# Fitting an antibody Fv to very short patch repair endonuclease

The chemical problem at this site was that greasy and charged side chains lay intermingled across helices and loops. A binder had to cover aromatic and aliphatic surface without stranding the neighbouring acids and bases. The target was bacterial very short patch repair endonuclease, and the binder an antibody Fv. Nothing was measured: all structures and effects on binding were model predictions.

Target sequence: MDKFSTTKRSEIMAQIRAKDTKPEKIVRSLLHKMGFRFRIHRSDLPGTPDIVLPRHKTIIFVHGCFWHFHEGCKEAILPKTNTEYWREKLYKNIKRDQINNQELEKIGWNVLEIWECEIQDLRILSTKIKENIKI

Starting Fv: VH: EVQLVESGGGLVQPGGSLRLSCAASGFTLEVYFIHWVRQAPGKGLEWVARIYPHRGDIRYADSVKGRFTISADTSKNTAYLQMNSLRAEDTAVYYCSRLNKGRTRPQRVWGQGTLVTVSS VL: DIQMTQSPSSLSASVGDRVTITCRASQDIFLRLAWYQQKPGKAPKLLIYSMLLLPSGVPSRFSGSRSGTDFTLTISSLQPEDFATYYCQQFRRGTSTFGQGTKVEIK

Structure prediction before any mutation:
Amino acid sequence: MDKFSTTKRSEIMAQIRAKDTKPEKIVRSLLHKMGFRFRIHRSDLPGTPDIVLPRHKTIIFVHGCFWHFHEGCKEAILPKTNTEYWREKLYKNIKRDQINNQELEKIGWNVLEIWECEIQDLRILSTKIKENIKI
Amino acid sequence: EVQLVESGGGLVQPGGSLRLSCAASGFTLEVYFIHWVRQAPGKGLEWVARIYPHRGDIRYADSVKGRFTISADTSKNTAYLQMNSLRAEDTAVYYCSRLNKGRTRPQRVWGQGTLVTVSS
Amino acid sequence: DIQMTQSPSSLSASVGDRVTITCRASQDIFLRLAWYQQKPGKAPKLLIYSMLLLPSGVPSRFSGSRSGTDFTLTISSLQPEDFATYYCQQFRRGTSTFGQGTKVEIK
Repeated sequence: MDKFSTTKRSEIMAQIRAKDTKPEKIVRSLLHKMGFRFRIHRSDLPGTPDIVLPRHKTIIFVHGCFWHFHEGCKEAILPKTNTEYWREKLYKNIKRDQINNQELEKIGWNVLEIWECEIQDLRILSTKIKENIKI
Repeated sequence: EVQLVESGGGLVQPGGSLRLSCAASGFTLEVYFIHWVRQAPGKGLEWVARIYPHRGDIRYADSVKGRFTISADTSKNTAYLQMNSLRAEDTAVYYCSRLNKGRTRPQRVWGQGTLVTVSS
Repeated sequence: DIQMTQSPSSLSASVGDRVTITCRASQDIFLRLAWYQQKPGKAPKLLIYSMLLLPSGVPSRFSGSRSGTDFTLTISSLQPEDFATYYCQQFRRGTSTFGQGTKVEIK
């Protein structure tokens, strides 16, 4: 049984591709409350990062758990229908994420990945941010 | 820095019990998957259990279900493996580990291991 | 439970040889496979995670590939420091299984 209906799948695709998604807004709001200065959607950097913290030389990507295939997350399950289509799509995303992250690291950036499932609890999200951003 | 330190290993009789500890430092254990992996002397690796403490998400290998219990005390930043009804085949070095994936280059952090010997 | 059948259990090879180690999963595990290197007396070292080579500390001679449920670790030109035991690990759906290991001995 496919985990997602056609309508739900379309909604997920739209959220993943749109800039300023709800998960991104939650992360930016928390960063602001924590006192961080940041830039968004830097198209001049590999992967067009969602959030850039120049002072901390840190890039933040906000990933959907299915689309970027989050380890250990129940949302990261390969669909049983259209399996080869989804396998190819997800594999390409994982490869692209790695290439972008490697290129950013090569030019001196620290990269932090924040997952959609992590934004539901702001205490958890704040903990991850504090532990992975150097002051 | 990220560190894991196992303790609680020792010699125990078959049918006995032992509790292993995995003390975490340099990170908040609650928000990561913590794994126990064991290796019998001269043998291969065997995954035992994992916990995601934040959500209480626990999984066990079939070989230990019903006998072992993984847990965490987030106030002590420590994971535990309670091992009951121990058998000779449970003799191994027990490692705790986590995947450090919040960075661009995943690394698996391991403790030094603690030896459990189940022998008459 | 997903079984991981790793072959060969051991091999001997000369420096410079191309070495391949295979793991077959009993079920589809997508890309949820890792490769580890373990030297005597040491904890395992992660080489490949989800089919992607780790850049830091992992030489470019190591690579992973997949065909269906068959996964391959390749060492393109074996070096003396590659003497070790290699393990695959599946981690689909929150549980995990290691292959039984492949001991690589340098002639």

Numbering is sequential along each chain, with binder residues marked VH or VL. Each step introduced mutations into the best design so far, the incumbent, and was compared with it.

## Step 1

According to the prediction, the variant carrying VH Phe27His and VL Asp28Tyr bound far worse than the starting design, which remained the incumbent. VL Asp28 in CDR-L1 had formed a salt bridge with target Arg87, which a neutral tyrosine cannot do. VH Phe27 in CDR-H1 had only grazed target Glu131. The variant could not be placed reliably on the target, so its contacts offered no explanation.

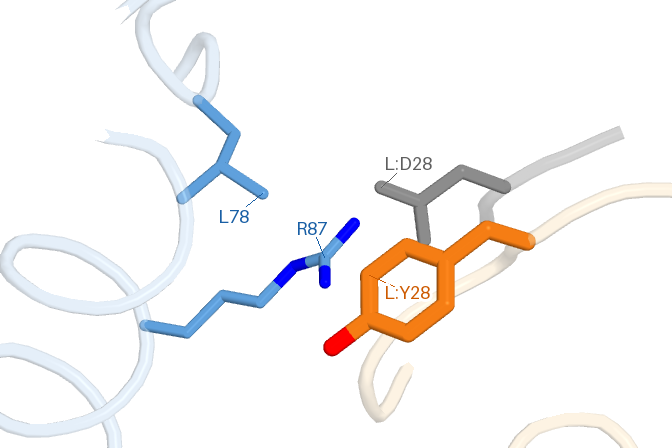
VL Asp28Tyr near target Leu78 and Arg87, with the old side chain gray, the new one orange and target residues blue. In every panel, a dashed line is a polar contact in that particular model; the text goes by what most predictions agree on, which may be fewer bonds.

## Step 2

Under VH Val31Gln and VL Arg32Ser, predicted affinity held roughly steady, and neither was kept. VH Gln31 extended valine's contact with target Ile124 to Thr127 and Lys128, and hydrogen-bonded to Glu131 and the Lys128 backbone. VL Arg32 had lain against target Phe69 and Glu71 while bonding to the backbone of His70 and Ala76; the short serine managed only a hydrogen bond to Glu71. Gain and loss may have cancelled.

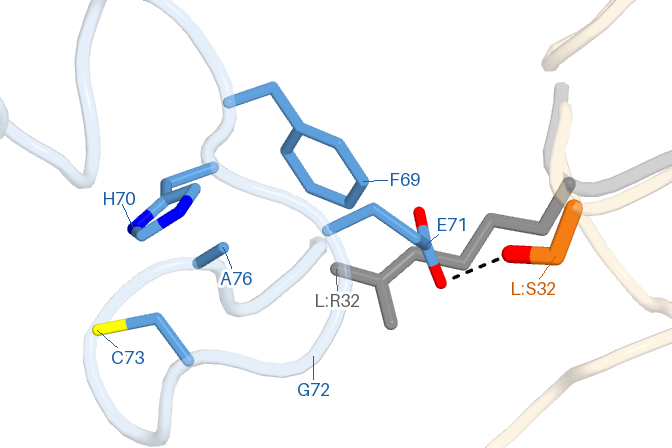
VL Arg32Ser beside target Phe69, His70, Glu71 and Ala76.

## Step 3

The bottom line on VH Gly102Glu and VL Phe30Tyr was essentially unchanged predicted binding, so the incumbent stayed. In CDR-H3, VH Glu102 made a salt bridge with target Lys128 but came close to the like-charged Glu118. VL Tyr30 kept target Phe69 and Leu78 while giving up phenylalanine's contacts with Arg87, Leu90 and Ile94. Elsewhere, framework VL Arg66 paired with target Glu84 and Glu88, and VH Arg55 lost its hydrogen bond to the target Cys117 backbone. It looked like an even trade.

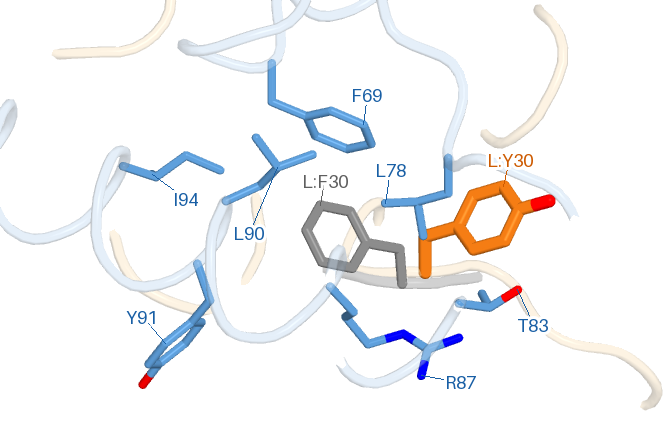
VL Phe30Tyr among target Phe69, Leu78, Arg87, Leu90 and Ile94.

## Step 4

A variant with VH Val31Leu, Phe33Trp and Thr104Ala was compared with the incumbent. Its modelled binding was better, and it became the new incumbent. VH Leu31 reached beyond target Ile124 to Thr127 and Lys128, and the larger VH Trp33 settled against target Gly72, which phenylalanine had just brushed. VH Ala104 kept target Asn101, added Gln102, and bonded to Glu105 through its backbone in place of threonine's hydrogen bond. Closer packing plausibly helped, though no single mutation could take the credit.

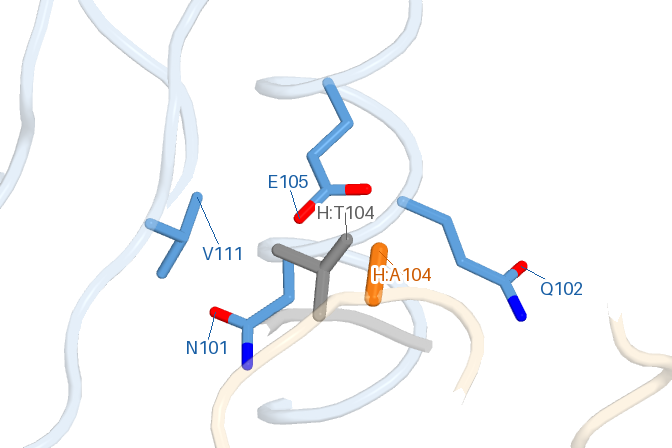
VH Thr104Ala near target Asn101, Gln102 and Glu105.

## Step 5

With VH Phe27Ile, VL Asp28Ser and VL Leu53Gly, the binder likely ranked below the incumbent in predicted binding, and the set was dropped. VL Ser28 could not sustain the salt bridge to target Arg87. In CDR-L2, VL Gly53 replaced leucine's packing against target Gln98 with a backbone hydrogen bond. VH position 27 stayed marginal, while VH Tyr32 gained a hydrogen bond to target Glu131. The new bonds apparently did not repay the lost charge pair and packing.

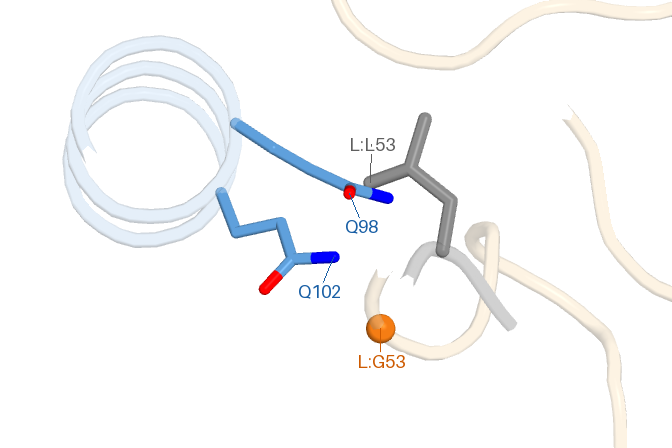
VL Leu53Gly beside target Gln98 and Gln102.

## Step 6

For VH Gly102Ser with VL Leu54Arg, the interface was computed to bind better, and both were carried forward. The mutated residues explained little: VH Ser102, like glycine, hardly met target Glu113, and VL Arg54 merely approached target Gln98 and Gln102, where leucine had had no lasting contact. However, VH Lys101 gained a hydrogen bond to the target Glu71 backbone, and VH Arg103 came against target Gln98. The benefit may have been indirect, through the seating of CDR-H3.

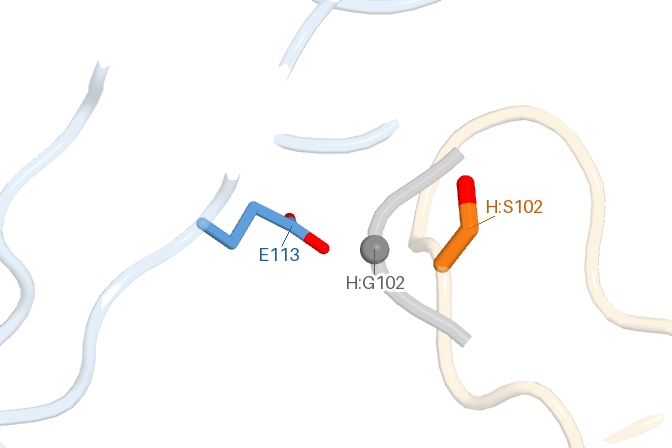
VH Gly102Ser near target Glu113.

## Step 7

The prediction had the VH Glu30Val, Leu31Val and Arg105Ala variant binding far worse than the incumbent, and it was discarded. VH Val30 still met target Ile124 but lost glutamate's salt bridge to Arg123, and VH Ala105 lost arginine's salt bridge to target Glu105. VH Val31 withdrew from target Thr127 and Lys128. The contacts just gained by VH Lys101 and Arg103 also vanished. Stripping charge pairs and packing together probably accounted for the size of the drop.

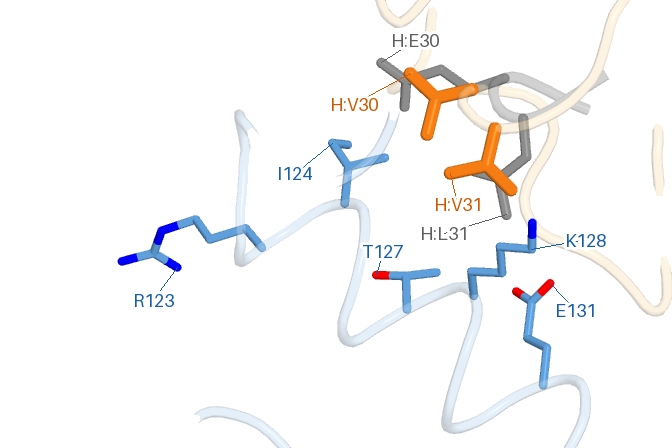
VH Leu31Val and Glu30Val against target Arg123, Ile124, Thr127 and Lys128.

## Step 8

Under VH Phe27Leu, VH Ala104Leu and VL Phe30Leu, predicted affinity went down, and none was retained. VL Leu30 held only target Phe69, whereas the aromatic ring had also covered Leu78, Arg87 and Leu90. VH Leu104 exchanged target Gln102 for Val111, and VH position 27 remained peripheral. The pose shifted. VH Tyr32 and VL Leu31 picked up target Glu131 and Ile94 respectively, but VH Arg103 let go of target Phe69, Ile94 and Asp97. Extra bulk at VH 104 or the missing ring could each have unseated the Fv.

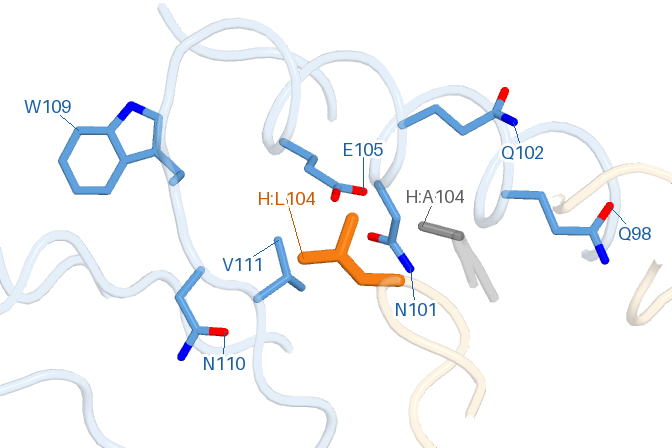
VH Ala104Leu among target Asn101, Gln102, Glu105 and Val111.

## Step 9

For VH Thr28Lys and Tyr32Leu, the upshot was poorer predicted binding, and the incumbent stood. VH Thr28 had rested against target Thr127 and hydrogen-bonded to Glu131 through side chain and backbone. Lysine touched both residues but made neither those bonds nor a salt bridge, despite its complementary charge. VH Leu32 lost tyrosine's faint contact with target Glu131. VH Leu31 moved from target Ile124 to Glu131 and VH Trp33 left target Gly72, suggesting that CDR-H1 had slipped.

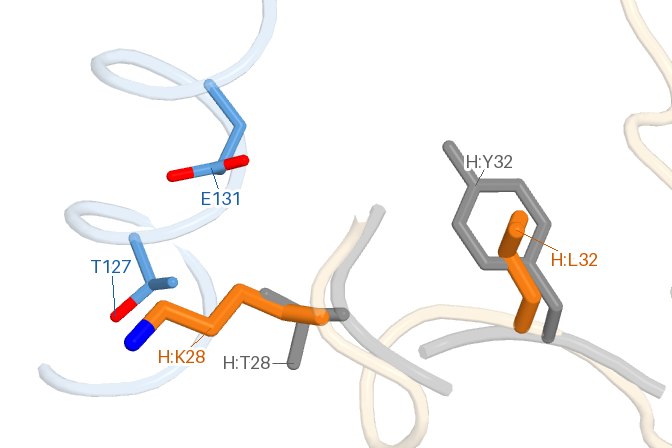
VH Thr28Lys and Tyr32Leu near target Thr127 and Glu131.

## Step 10

The VH Ser102Arg and VL Asp28Ala variant was set against the incumbent. Its computed binding was worse, and it was not adopted. VH Arg102 found no stable partner, where serine had skimmed target Glu113. VL Ala28 gave up the salt bridge to target Arg87, although VL Phe30 gained target Tyr91. The lost charge pair was the likelier cause, consistent with the earlier replacements of that aspartate.

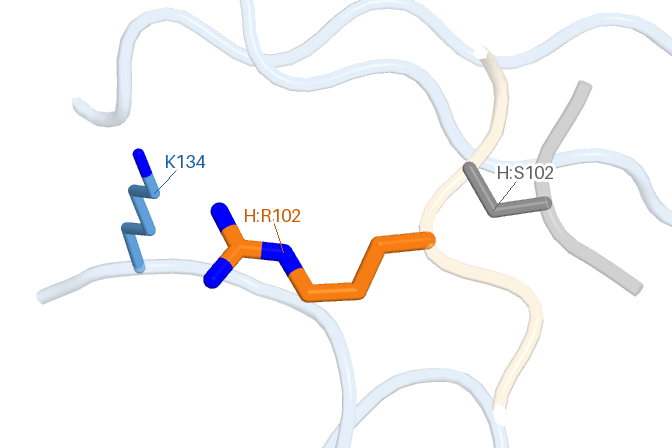
VH Ser102Arg near target Lys134, with the old binder laid onto the new pose.

## Step 11

With VH Arg105His and VL Phe30Tyr, the binder likely ranked alongside the incumbent in modelled binding and did not replace it. VH His105 kept a hydrogen bond to target Glu105 in place of the salt bridge, so a polar partner may have sufficed. VL Tyr30 traded target Arg87 and Leu90 for Ile77. VL Leu31, Arg32 and Arg66 gained contacts with target Arg87, His70 and Glu84 respectively, perhaps compensating, while VH His54 left target Asp121.

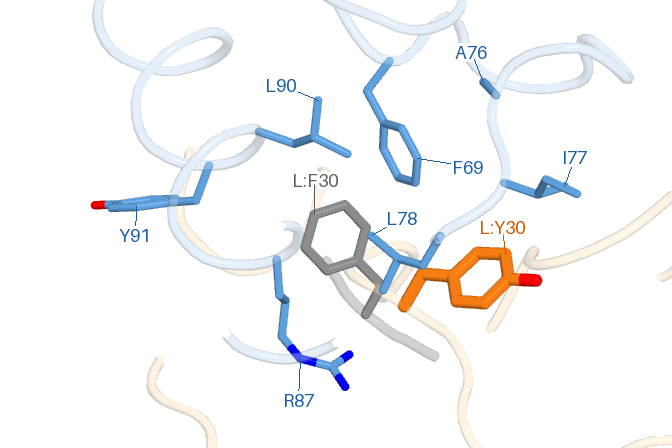
VL Phe30Tyr among target Phe69, Ile77, Leu78, Arg87 and Leu90.

## Step 12

For VH Glu30Asp with VL Leu52Ile, the interface was predicted to bind worse, and both were rejected. The local contacts did not explain this. VH Asp30 preserved the salt bridge to target Arg123 and the contact with Ile124, while VL Ile52 added target Ile94 and Lys95 to Tyr91. Further off, VH Arg103 and Ala104 lost their packing against target Gln98 and Gln102, so these conservative changes may have nudged CDR-H3 out of place.

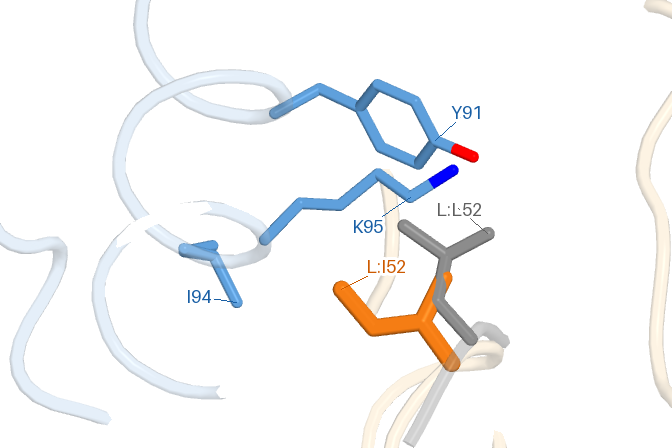
VL Leu52Ile against target Tyr91, Ile94 and Lys95.

## Step 13

According to the model, the variant with VH Arg103Leu, VL Asp28Val and VL Arg93Leu bound worse, leaving the incumbent in place. VH Arg103 had formed a salt bridge with target Asp97, bonded to the backbone of His68 and Phe69, and lain along Ile94, Gln98 and Glu113. Leucine, shorter and without a guanidinium group, retained only the Glu113 contacts. VL Val28 forfeited the bridge to target Arg87, and VL Leu93 lost a slight touch on target Glu71 and Ile77. The pose moved, and VH Lys101 released target Glu71. Both lost salt bridges could have contributed.

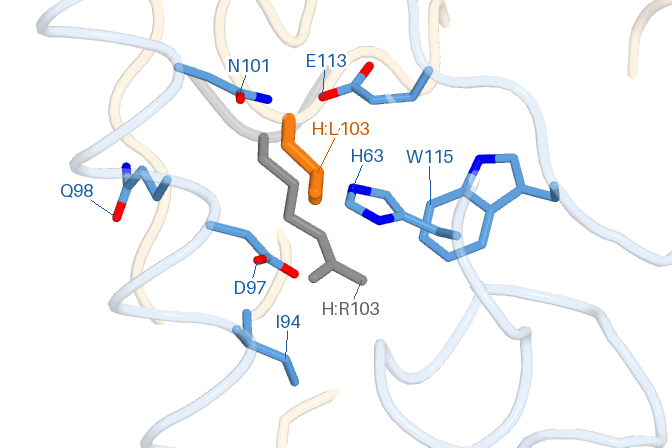
VH Arg103Leu among target Ile94, Asp97, Gln98 and Glu113.

## Step 14

Under VH Leu31Val and Trp33Tyr, expected affinity fell, and the incumbent was kept. VH Val31 again reached only target Ile124, leaving Thr127 and Lys128, and VH Tyr33 scarcely reached target Gly72. Both side chains had shrunk and no replacement contacts appeared, supporting the inference that CDR-H1 needed reach at one or both positions.

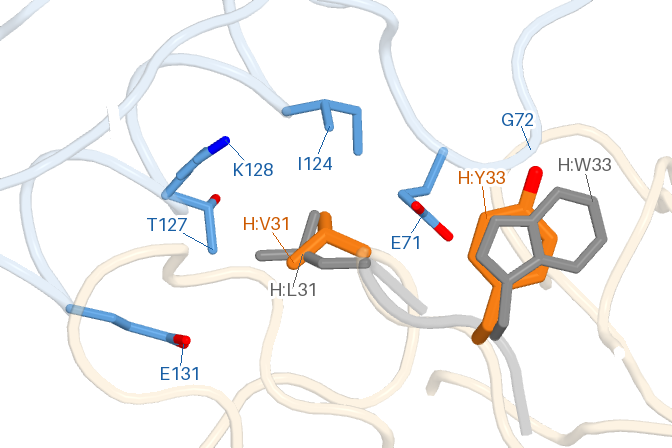
VH Leu31Val and Trp33Tyr near target Gly72, Ile124, Thr127 and Lys128.

## Step 15

The bottom line on VL Leu31Ile and Ser50Thr was improved predicted binding, and this variant became the incumbent. VL Ile31 lay against target Phe69, where leucine had faced Tyr91. VL position 50 made no persistent target contact as either residue, but VL Arg54 gained a backbone hydrogen bond to target Gln98. The β-branched side chains may have adjusted the VL loops, though the contacts could not say which mattered.

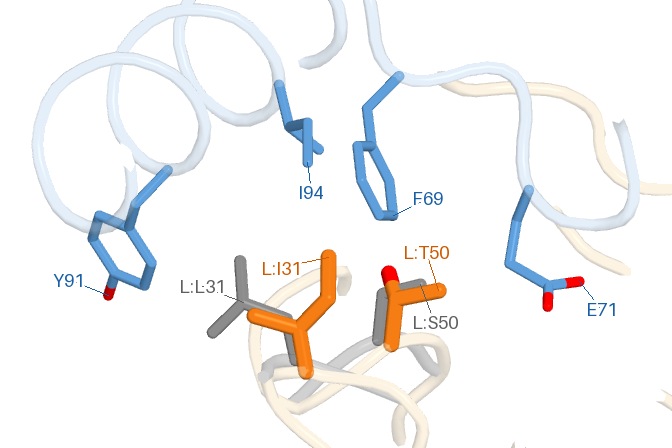
VL Leu31Ile and Ser50Thr near target Phe69, Glu71, Tyr91 and Ile94.

## Step 16

A variant combining VH Ala104Asn, VL Phe30Tyr and VL Leu53Ser was weighed against the incumbent. Its predicted binding was far worse, and it was set aside. VH Asn104 bonded to target Glu105 but lost Gln102. VL Tyr30 left target Leu90 and bonded to the backbone of Arg87 and Tyr91, while VL Ser53 surrendered leucine's packing against target Ile94 and Gln98. VH Arg103 loosened its hold on target Gln98 and Glu113, and VL Ile31 left target Phe69. Since tyrosine had appeared twice without a net penalty, the other two mutations were the stronger suspects.

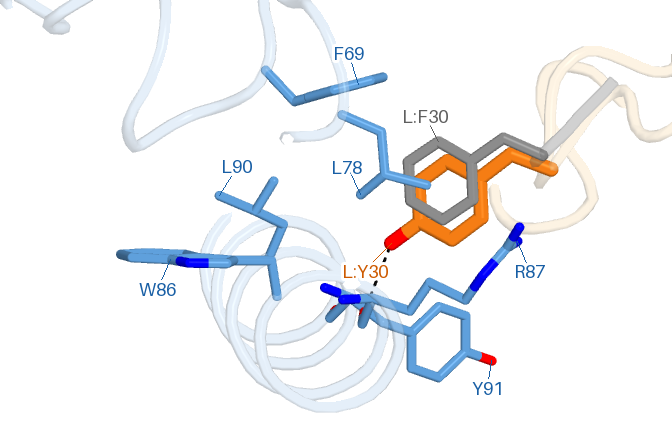
VL Phe30Tyr among target Phe69, Leu78, Arg87, Leu90 and Tyr91.

## Step 17

With VL Leu53Asp and Phe91Asn, the binder likely fell below the incumbent in predicted binding, and neither was kept. VL Asp53 hydrogen-bonded to target Gln98 but abandoned Ile94, and VL Arg54 lost its own bond to Gln98. In CDR-L3, VL Asn91 lost the ring's contact with target Glu71, although framework VL Tyr49 came against that residue. Polar groups seemed poor substitutes for this hydrophobic cover.

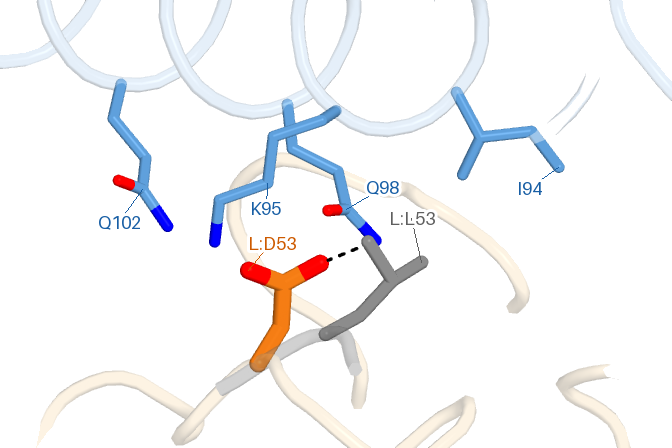
VL Leu53Asp near target Ile94, Lys95, Gln98 and Gln102.

## The resulting design

The best design overall came from step 15. It carried VH Val31Leu, Phe33Trp, Gly102Ser and Thr104Ala with VL Leu31Ile, Ser50Thr and Leu54Arg, and was predicted to bind far better than the start, with a confidently modelled interface.

Final Fv: VH: EVQLVESGGGLVQPGGSLRLSCAASGFTLELYWIHWVRQAPGKGLEWVARIYPHRGDIRYADSVKGRFTISADTSKNTAYLQMNSLRAEDTAVYYCSRLNKSRARPQRVWGQGTLVTVSS VL: DIQMTQSPSSLSASVGDRVTITCRASQDIFIRLAWYQQKPGKAPKLLIYTMLLRPSGVPSRFSGSRSGTDFTLTISSLQPEDFATYYCQQFRRGTSTFGQGTKVEIK

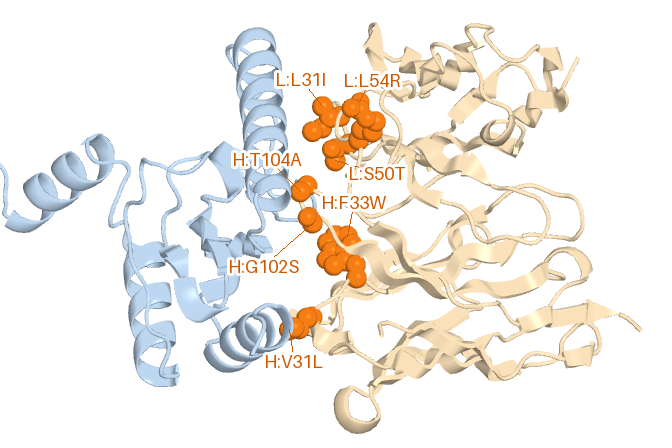
The whole final complex, with the target pale blue, the binder pale orange and side chains that differ from the start as orange spheres.

## What the predictions favored

Mutations always came in groups, so each positional preference was an inference. The predictions favored complementary charges: VL Asp28 opposite target Arg87, VH Glu30 opposite target Arg123, and VH Arg103 reaching target Asp97 and the nearby loop backbone. Target Glu105 appeared to want arginine or histidine at VH 105, and target Glu131 the hydrogen bonds of VH Thr28.

Around these, the models favored hydrophobic side chains of the appropriate reach: VH Leu31 over target Ile124, Thr127 and Lys128, VH Trp33 on target Gly72, and a small VH Ala104 beside target Asn101 and Gln102. The target's Phe69 and Leu78 patch suited an aromatic VL 30 with VL Ile31 alongside, and its Tyr91 to Gln98 helix suited leucines at VL 52 and 53. VH Ser102, VL Thr50 and VL Arg54 accompanied gains, possibly by positioning loops.

The changes to avoid were those that recurred in poorer predictions: removing the VL 28 carboxylate, replacing VH Phe27 despite its slight contact, shortening VH 31, enlarging VH 104, and making VL 53 small or polar. New hydrogen bonds generally did not compensate for lost packing or a displaced VH Arg103.